Designing a minibinder against a bacterial head-tail adaptor protein

The surface that the binder covers on this bacterial head-tail adaptor protein is a patch of strands and flanking loops, where leucine, valine and tyrosine side chains lie beside an arginine.

Target sequence: MYYLRPGNLYKDFVIEPLMAEKSTTGRAATKYDTESRQLLRGVLSDASPEVIERFSQNAHPVTHQIVQRGKPKAKDGDRLILENRAYYVEGVDPLGNLGLYTLYYVQQREDTHNGN

Starting binder sequence: MSEEELEEILKMWEEEIEEIVKRLKEEGVDDPEEIADVVDDFLMQKRKKYNDPSIARAFVKLFIMVAKLLQ

Predicted starting complex, target first:
Amino acid sequence: MYYLRPGNLYKDFVIEPLMAEKSTTGRAATKYDTESRQLLRGVLSDASPEVIERFSQNAHPVTHQIVQRGKPKAKDGDRLILENRAYYVEGVDPLGNLGLYTLYYVQQREDTHNGN
Amino acid sequence: MSEEELEEILKMWEEEIEEIVKRLKEEGVDDPEEIADVVDDFLMQKRKKYNDPSIARAFVKLFIMVAKLLQ
């Protein structure tokens, strides 16, 4: 099984934006908009050793990098879904001010709420 | 593929991309979006020749380089 389709450099991630819930009772829950059908086309890669070390002391270590063409379509706290995997956005770098490419620092987690 | 092979490929493709950008600017293509389109197509063609998943790290580095080059 060599490859599933031509030109598979880019993958299609479903963006699930972080939804902020506020409660006057003090209860807060992290929820994601699972009805979003917005797509992010990006190149997925394991994080470089330099990136892994840079984020090694963070509460949420980075495991992968994703490069998207264009201006940021996702923000810190969003998650990106590819098949059965969830990638949580820990950092967004617009790579300058021209809006040509966006670099995401993400953490893959095995326990996504949507169960896919 | 080995890290040494990836570095060789990365260096070679960096030089090719720099030459592509130089030629486009000499031909009067000044819009960074148009230049990035051409570089994207170039990289997509290179991807077809390599099936090793580790090549993705090289592509990420190349896209970062292109973003800086077109500033």
């Amino acid at each position: 099984m060599y490859y599933l389709r031509p030109g598979n450099l880019y993958k299609d991630f479903v963006i699930e934006p972080l939804m902020a819930e506020k409660s006057t009772t003090g209860r807060a829950a992290t929820k994601y908009d699972t009805e979003s059908r917005q797509l992010l086309r990006g190149v997925l890669s394991d994080a470089s050793p330099e990136v892994i070390e840079r984020f090694s002391q963070n509460a949420h270590p980075v495991t992968h990098q994703i490069v998207q063409r264009g201006k940021p379509k996702a923000k810190d706290g969003d998650r990106l879904i590819l098949e059965n995997r969830a990638y949580y956005v820990e950092g967004v770098d617009p790579l300058g001010n021209l809006g040509l490419y966006t670099l995401y620092y993400v953490q893959q987690r095995e326990d996504t709420h949507n169960g896919n | 593929m080995s890290e040494e092979e990836l570095e060789e490929i990365l260096k070679m493709w960096e030089e090719e991309i720099e030459e592509i950008v130089k030629r486009l600017k000499e031909e009067g293509v000044d819009d960074p979006e148009e230049i990035a389109d051409v570089v994207d197509d170039f990289l997509m063609q290179k991807r077809k020749k390599y099936n090793d998943p580790s090549i993705a790290r090289a592509f990420v580095k190349l896209f970062i380089m292109v973003a800086k080059l077109l500033q």

The 71-residue binder uses its second helix to meet target Arg69, Tyr101 and Leu9. Its third helix lays hydrophobic side chains against target Leu9, Val67, Leu95 and Leu103. Each variant is made from, and compared with, the best design so far, called the incumbent. All structures and binding effects here come from computation, not measurement.

Glutamate in place of binder Asp40 is worth a look, because it improves predicted binding. Aspartate already forms a salt bridge with target Arg69 and a hydrogen bond with Tyr101. Glutamate keeps both and also hydrogen-bonds to and packs against target Tyr10, so its extra methylene probably supplies useful reach. This variant becomes the incumbent.

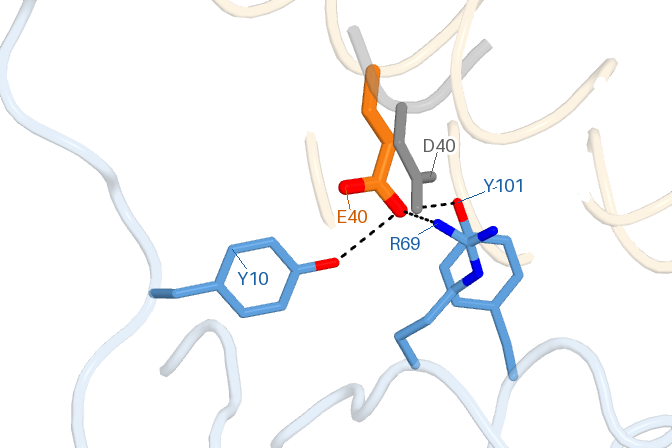
Glutamate in place of Asp40 near target Tyr10, Arg69 and Tyr101, with the old side chain gray, the new one orange and target residues blue. Throughout, dashed lines are the polar contacts of just the one model drawn; some don't hold up in repeat predictions, and the text doesn't count them.

With asparagine in place of binder Glu33 and serine in place of Ala67, predicted binding stays about level. Asparagine trades a salt bridge with target Arg69 for a hydrogen bond, while the backbone hydrogen bond persists. Serine rests on target Leu95 as alanine does. The incumbent stays.

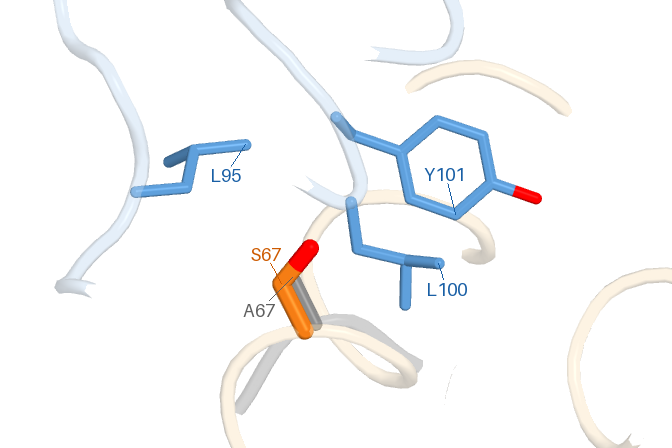
Serine in place of Ala67, with target Leu95, Leu100 and Tyr101.

The binder with asparagine in place of Ala56 roughly matches the incumbent in predicted binding. Alanine touches target Ser45; asparagine adds packing on Val43 and a hydrogen bond to the Leu44 backbone. Binder Glu40, however, loses its packing on target Tyr10, so gains and losses may cancel. The mutation is set aside.

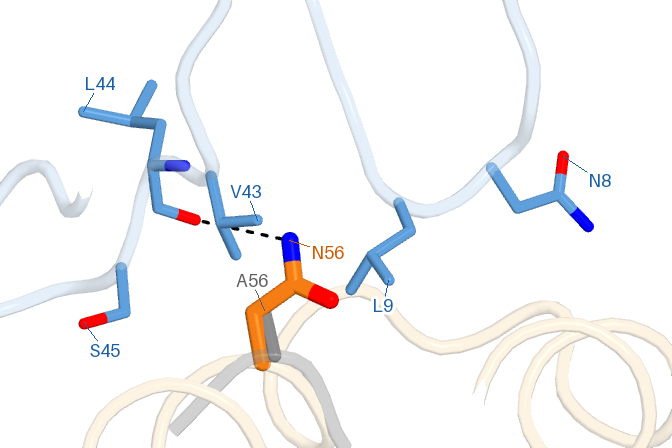
Asparagine in place of Ala56, with target Val43, Leu44 and Ser45.

The sequence containing alanine in place of binder Met44 and glycine in place of Asn51 is predicted to bind more loosely. Position 44 only grazes the target around Pro6 either way, and position 51, in a loop, makes no lasting contact. The contacts do not explain the decline, and the pair is dropped.

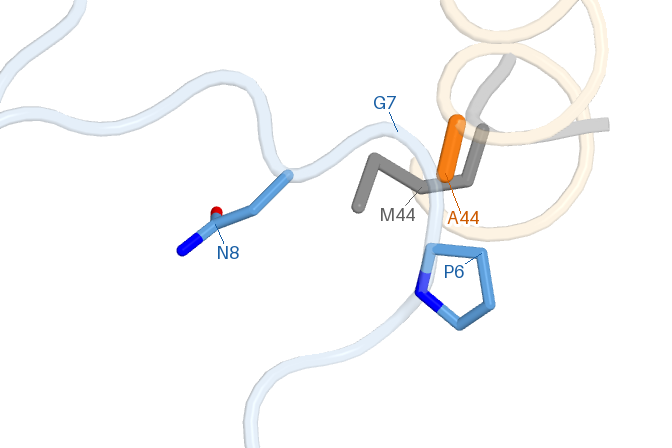
Alanine in place of Met44, with target Pro6, Gly7 and Asn8.

Asparagine in place of binder Glu33, methionine in place of Leu43 and alanine in place of Met44 together improve predicted binding. Asn33 again hydrogen-bonds to target Arg69. Met43 brushes target Leu9, which the leucine does not steadily reach, and Ala44 lies lightly against Gly7 and Leu9. Elsewhere, binder Arg57 gains a backbone hydrogen bond to target Ser45, and binder Phe63 packs on target Val43. The third helix may sit better, but no single mutation can take the credit. All three enter the incumbent.

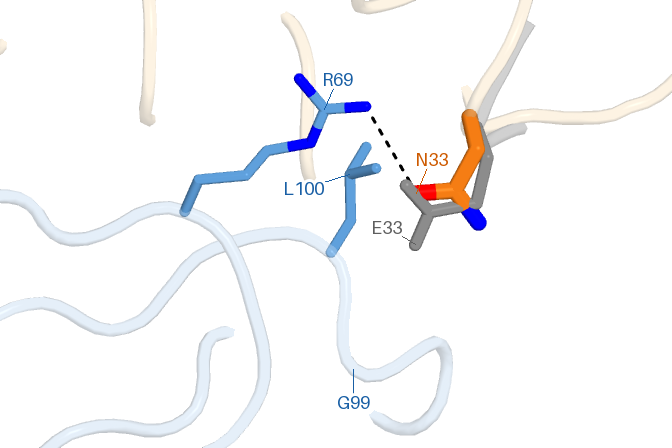
Asparagine in place of Glu33, with target Arg69, Gly99 and Leu100.

For phenylalanine in place of binder Lys48, predicted binding moves sharply downward. Lysine skims target Pro6 and Gly7, and the ring skims Arg5 and Pro6, but the binder as a whole shifts. Binder Arg47 comes off target Leu9, and the newly gained contacts with target Ser45 and Val43 vanish. A rigid ring at this edge seems to unsettle the wider interface, and Lys48 stays.

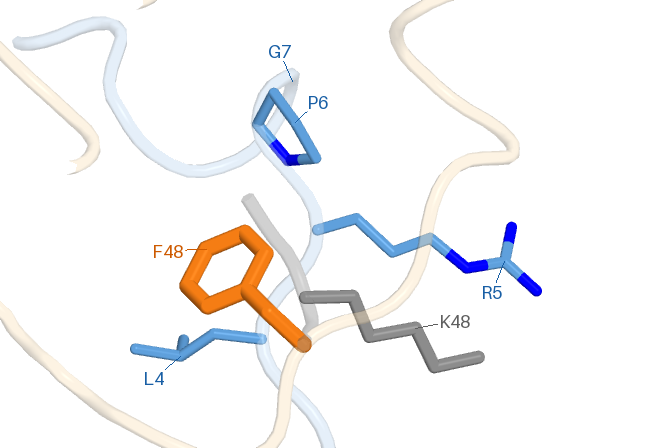
Phenylalanine in place of Lys48, with target Arg5, Pro6 and Gly7.

The binder with asparagine in place of Asp37, valine in place of Ala56 and glutamine in place of Arg57 underperforms the incumbent in the prediction. Valine still packs on target Ser45. The amides retain hydrogen bonds but give up salt bridges, position 37 with target Arg69 and position 57 with target Asp46. Lost charge pairing is a plausible cause, though the effects cannot be separated. None is kept.

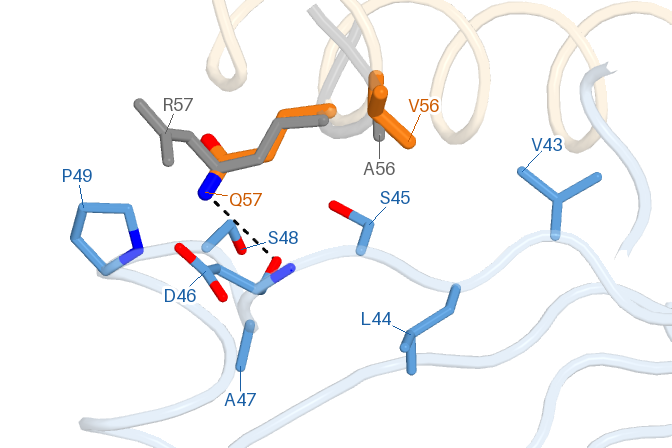
Glutamine in place of Arg57 and valine in place of Ala56, with target Ser45 and Asp46.

The sequence containing histidine in place of binder Arg47 is expected to bind less tightly. Arginine lies along target Gly7 and Leu9. Histidine keeps those contacts, adds Asn8 and hydrogen-bonds to the Gly7 backbone, so the contacts alone do not account for the result. A long, flexible side chain may suit this loop better, and Arg47 remains.

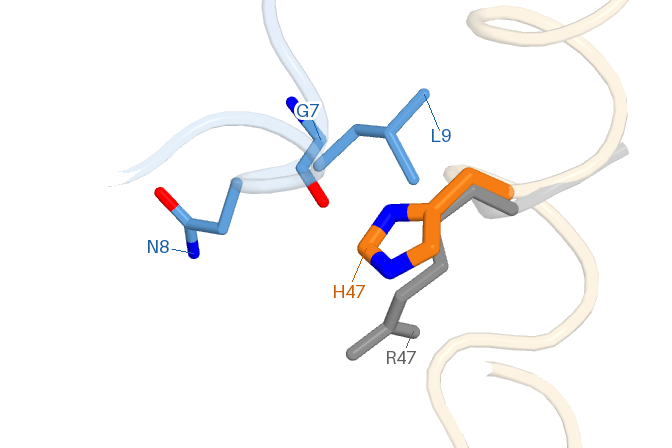
Histidine in place of Arg47, with target Gly7, Asn8 and Leu9.

Asparagine in place of binder Ala56, combined with serine in place of Ala67, strengthens predicted binding. Asn56 again extends from target Ser45 to Val43 and the Leu44 backbone, whose exposed polar groups suit an amide. Ser67 lightly touches target Leu95, Leu98 and Tyr101, where alanine packs on Leu95. Both mutations appear in earlier variants without benefit, so the gain may depend on their pairing or on the changed background. Both join the incumbent.

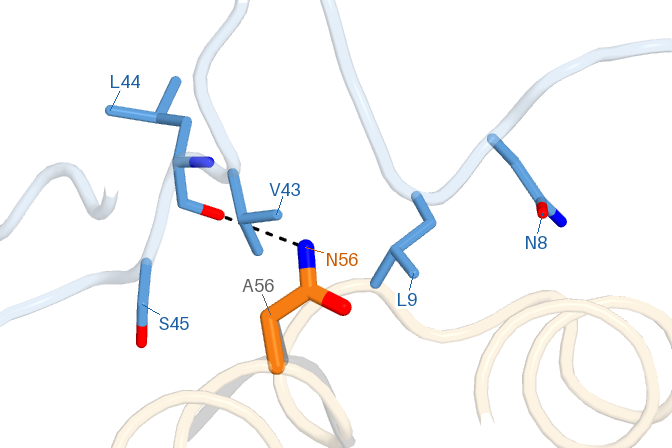
Asparagine in place of Ala56, with target Leu9, Val43, Leu44 and Ser45.

With threonine in place of binder Phe59, predicted binding falls steeply. Both residues touch target Leu9, but a small polar side chain offers a leucine much less hydrophobic surface. Binder Arg57 also loses its bond to target Ser45, and binder Phe63 leaves target Val43, suggesting that the ring helps position the third helix. Phe59 is retained.

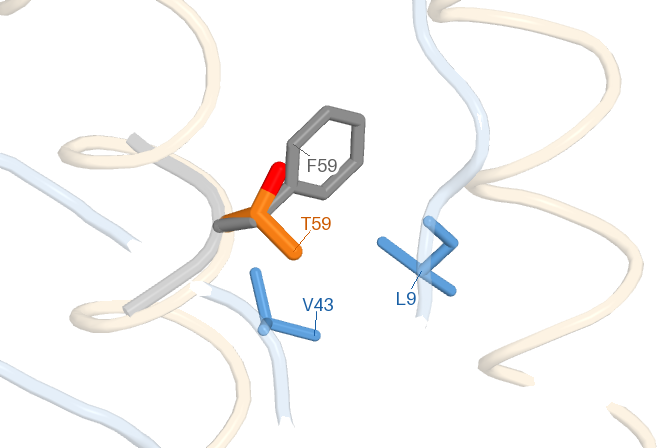
Threonine in place of Phe59, with target Leu9 and Val43.

The binder with valine in place of Ala36 is predicted to be about even with the incumbent. Alanine packs on target Leu100, and valine reaches Arg69 and Tyr101 as well. Binder Gln71 meanwhile loses its hydrogen bond to the target Leu95 backbone, which may offset the added packing. Alanine stays.

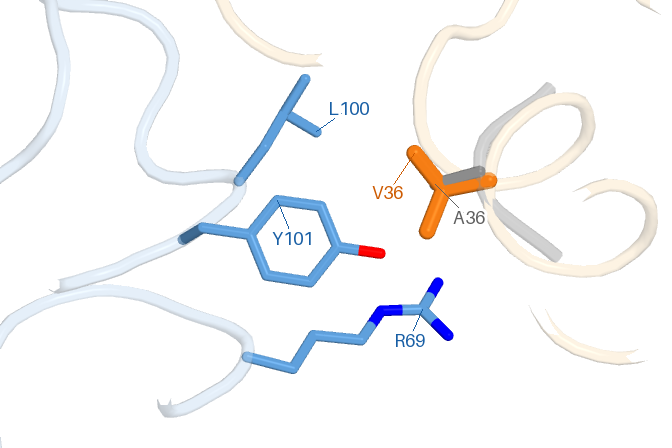
Valine in place of Ala36, with target Arg69, Leu100 and Tyr101.

The sequence containing isoleucine in place of binder Ala36, tyrosine in place of Met43 and valine in place of Phe59 has weaker predicted binding. Ile36 spreads over the same target residues as valine, while Tyr43 loses methionine's light touch on target Leu9. Val59 still meets Leu9, but the target Ser45 and Val43 contacts lost with threonine disappear again. That fits a need for bulk at 59 without isolating it. The variant is discarded.

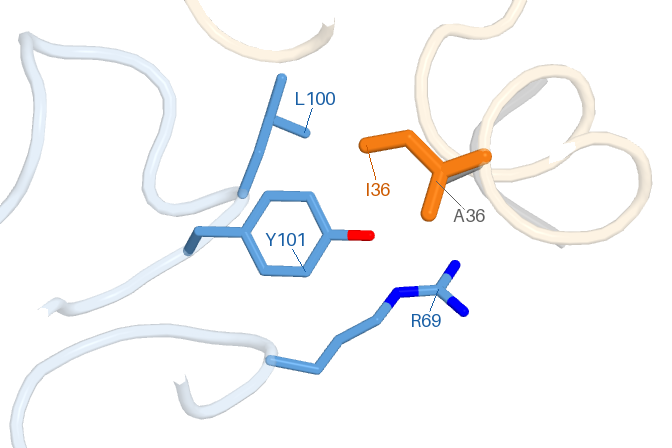
Isoleucine in place of Ala36, with target Arg69, Leu100 and Tyr101.

Proline in place of binder Asn33, valine in place of Glu40 and glutamine in place of Asn56 greatly impair predicted binding. Proline packs on target Leu100 but gives up the hydrogen bonds to Arg69. Valine keeps only packing on target Tyr10, forfeiting the salt bridge and the tyrosine hydrogen bonds. Glutamine bonds to the backbone of target Leu9 and Leu44 but leaves Val43. Dismantling the polar network around Arg69 probably costs most, and the incumbent stands.

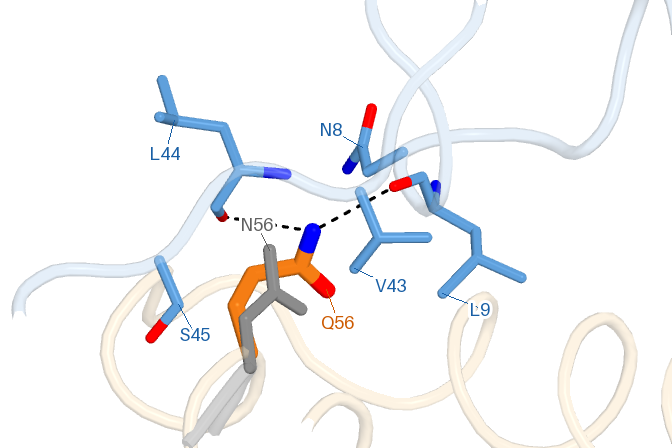
Glutamine in place of Asn56, with target Leu9, Val43, Leu44 and Ser45.

For lysine in place of binder Val60, arginine in place of Phe63 and valine in place of Leu70, predicted binding drops a long way. In the incumbent, Val60 and Phe63 cover target Val67, Phe63 also meets Val43 and Tyr101, and Leu70 grazes Leu98 and Leu100. The variant cannot be placed reliably on the target, so its contacts are unknown. Burying positive charges on a hydrophobic patch is a likely obstacle. Nothing carries forward.

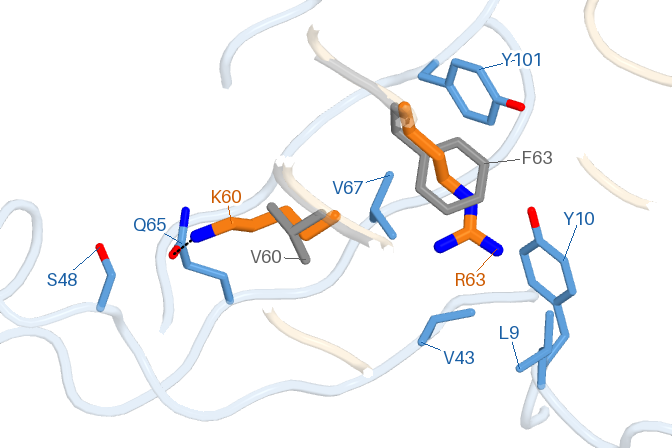
Arginine in place of Phe63 and lysine in place of Val60, with target Val43, Val67 and Tyr101.

The binder with isoleucine in place of Ala44 about equals the incumbent in modelled binding. Alanine just reaches target Leu9, whereas isoleucine packs on Tyr10. Binder Glu40 loses its own packing on that tyrosine, so one contact may simply replace another. Ala44 stays.

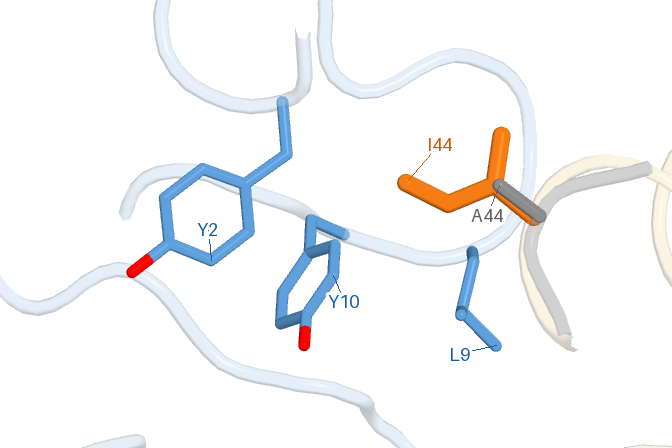
Isoleucine in place of Ala44, with target Tyr2, Leu9 and Tyr10.

The sequence containing tryptophan in place of both binder Glu40 and Phe63 is predicted to bind far more loosely. Trp40 packs broadly across target Tyr10, Val67, Gln68, Arg69 and Tyr101, but loses the Arg69 salt bridge and the side-chain hydrogen bond to Tyr101. Trp63 keeps target Val67 and Tyr101 and loses Val43. Extra bulk apparently cannot replace charge pairing and fit, and neither mutation is adopted.

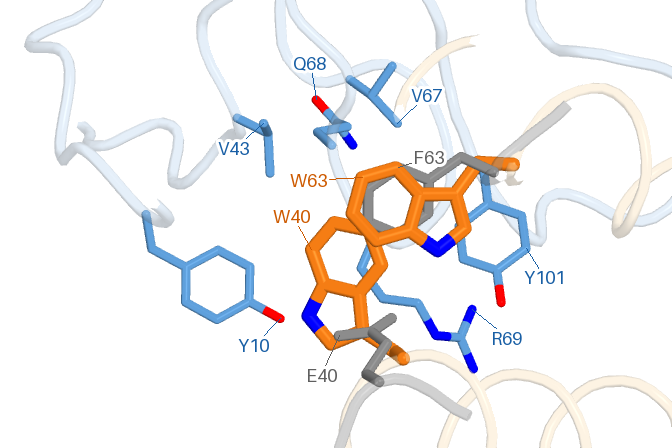
Tryptophan in place of Glu40 and Phe63, with target Tyr10, Val43, Val67, Arg69 and Tyr101.

The best design overall is therefore the incumbent carrying Asn33, Glu40, Met43, Ala44, Asn56 and Ser67. Its predicted binding is far better than that of the start, and its interface is modelled with confidence.

Final binder sequence: MSEEELEEILKMWEEEIEEIVKRLKEEGVDDPNEIADVVEDFMAQKRKKYNDPSINRAFVKLFIMVSKLLQ

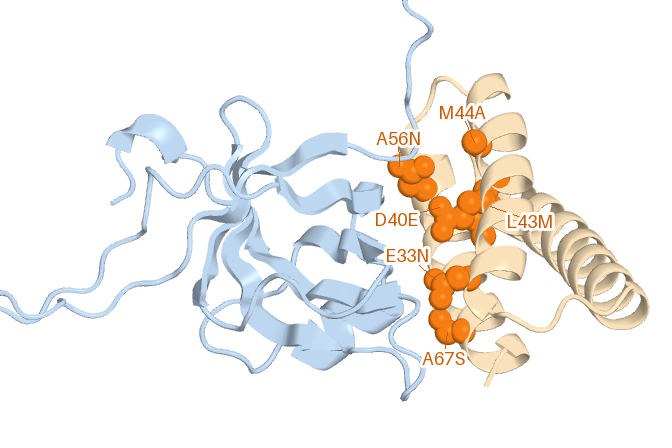
The final complex, with the target pale blue, the binder pale orange and side chains that differ from the start as orange spheres.

The predictions favor a hydrophobic center with polar partners around it. On the binder's third helix, that means a large nonpolar side chain like Phe59 on target Leu9, Val60 and Phe63 over target Val67, and Ile64 against target Leu95 and Leu103. On the second helix, they favor acids at 37 and 40 facing target Arg69, with glutamate at 40 long enough to link Tyr10 and Tyr101; a neutral amide suffices at 33. At the edges, they favor binder Arg47 along the target Leu9 loop, Arg57 beside target Asp46, and Asn56 at the target Leu44 backbone when accompanied by Ser67.

Larger side chains at binder positions 36 and 44 bring no predicted gain. The predictions argue against shrinking Phe59 or placing phenylalanine at 48 or histidine at 47, and, from combined mutations only, against charging the hydrophobic center or removing the acids that face target Arg69.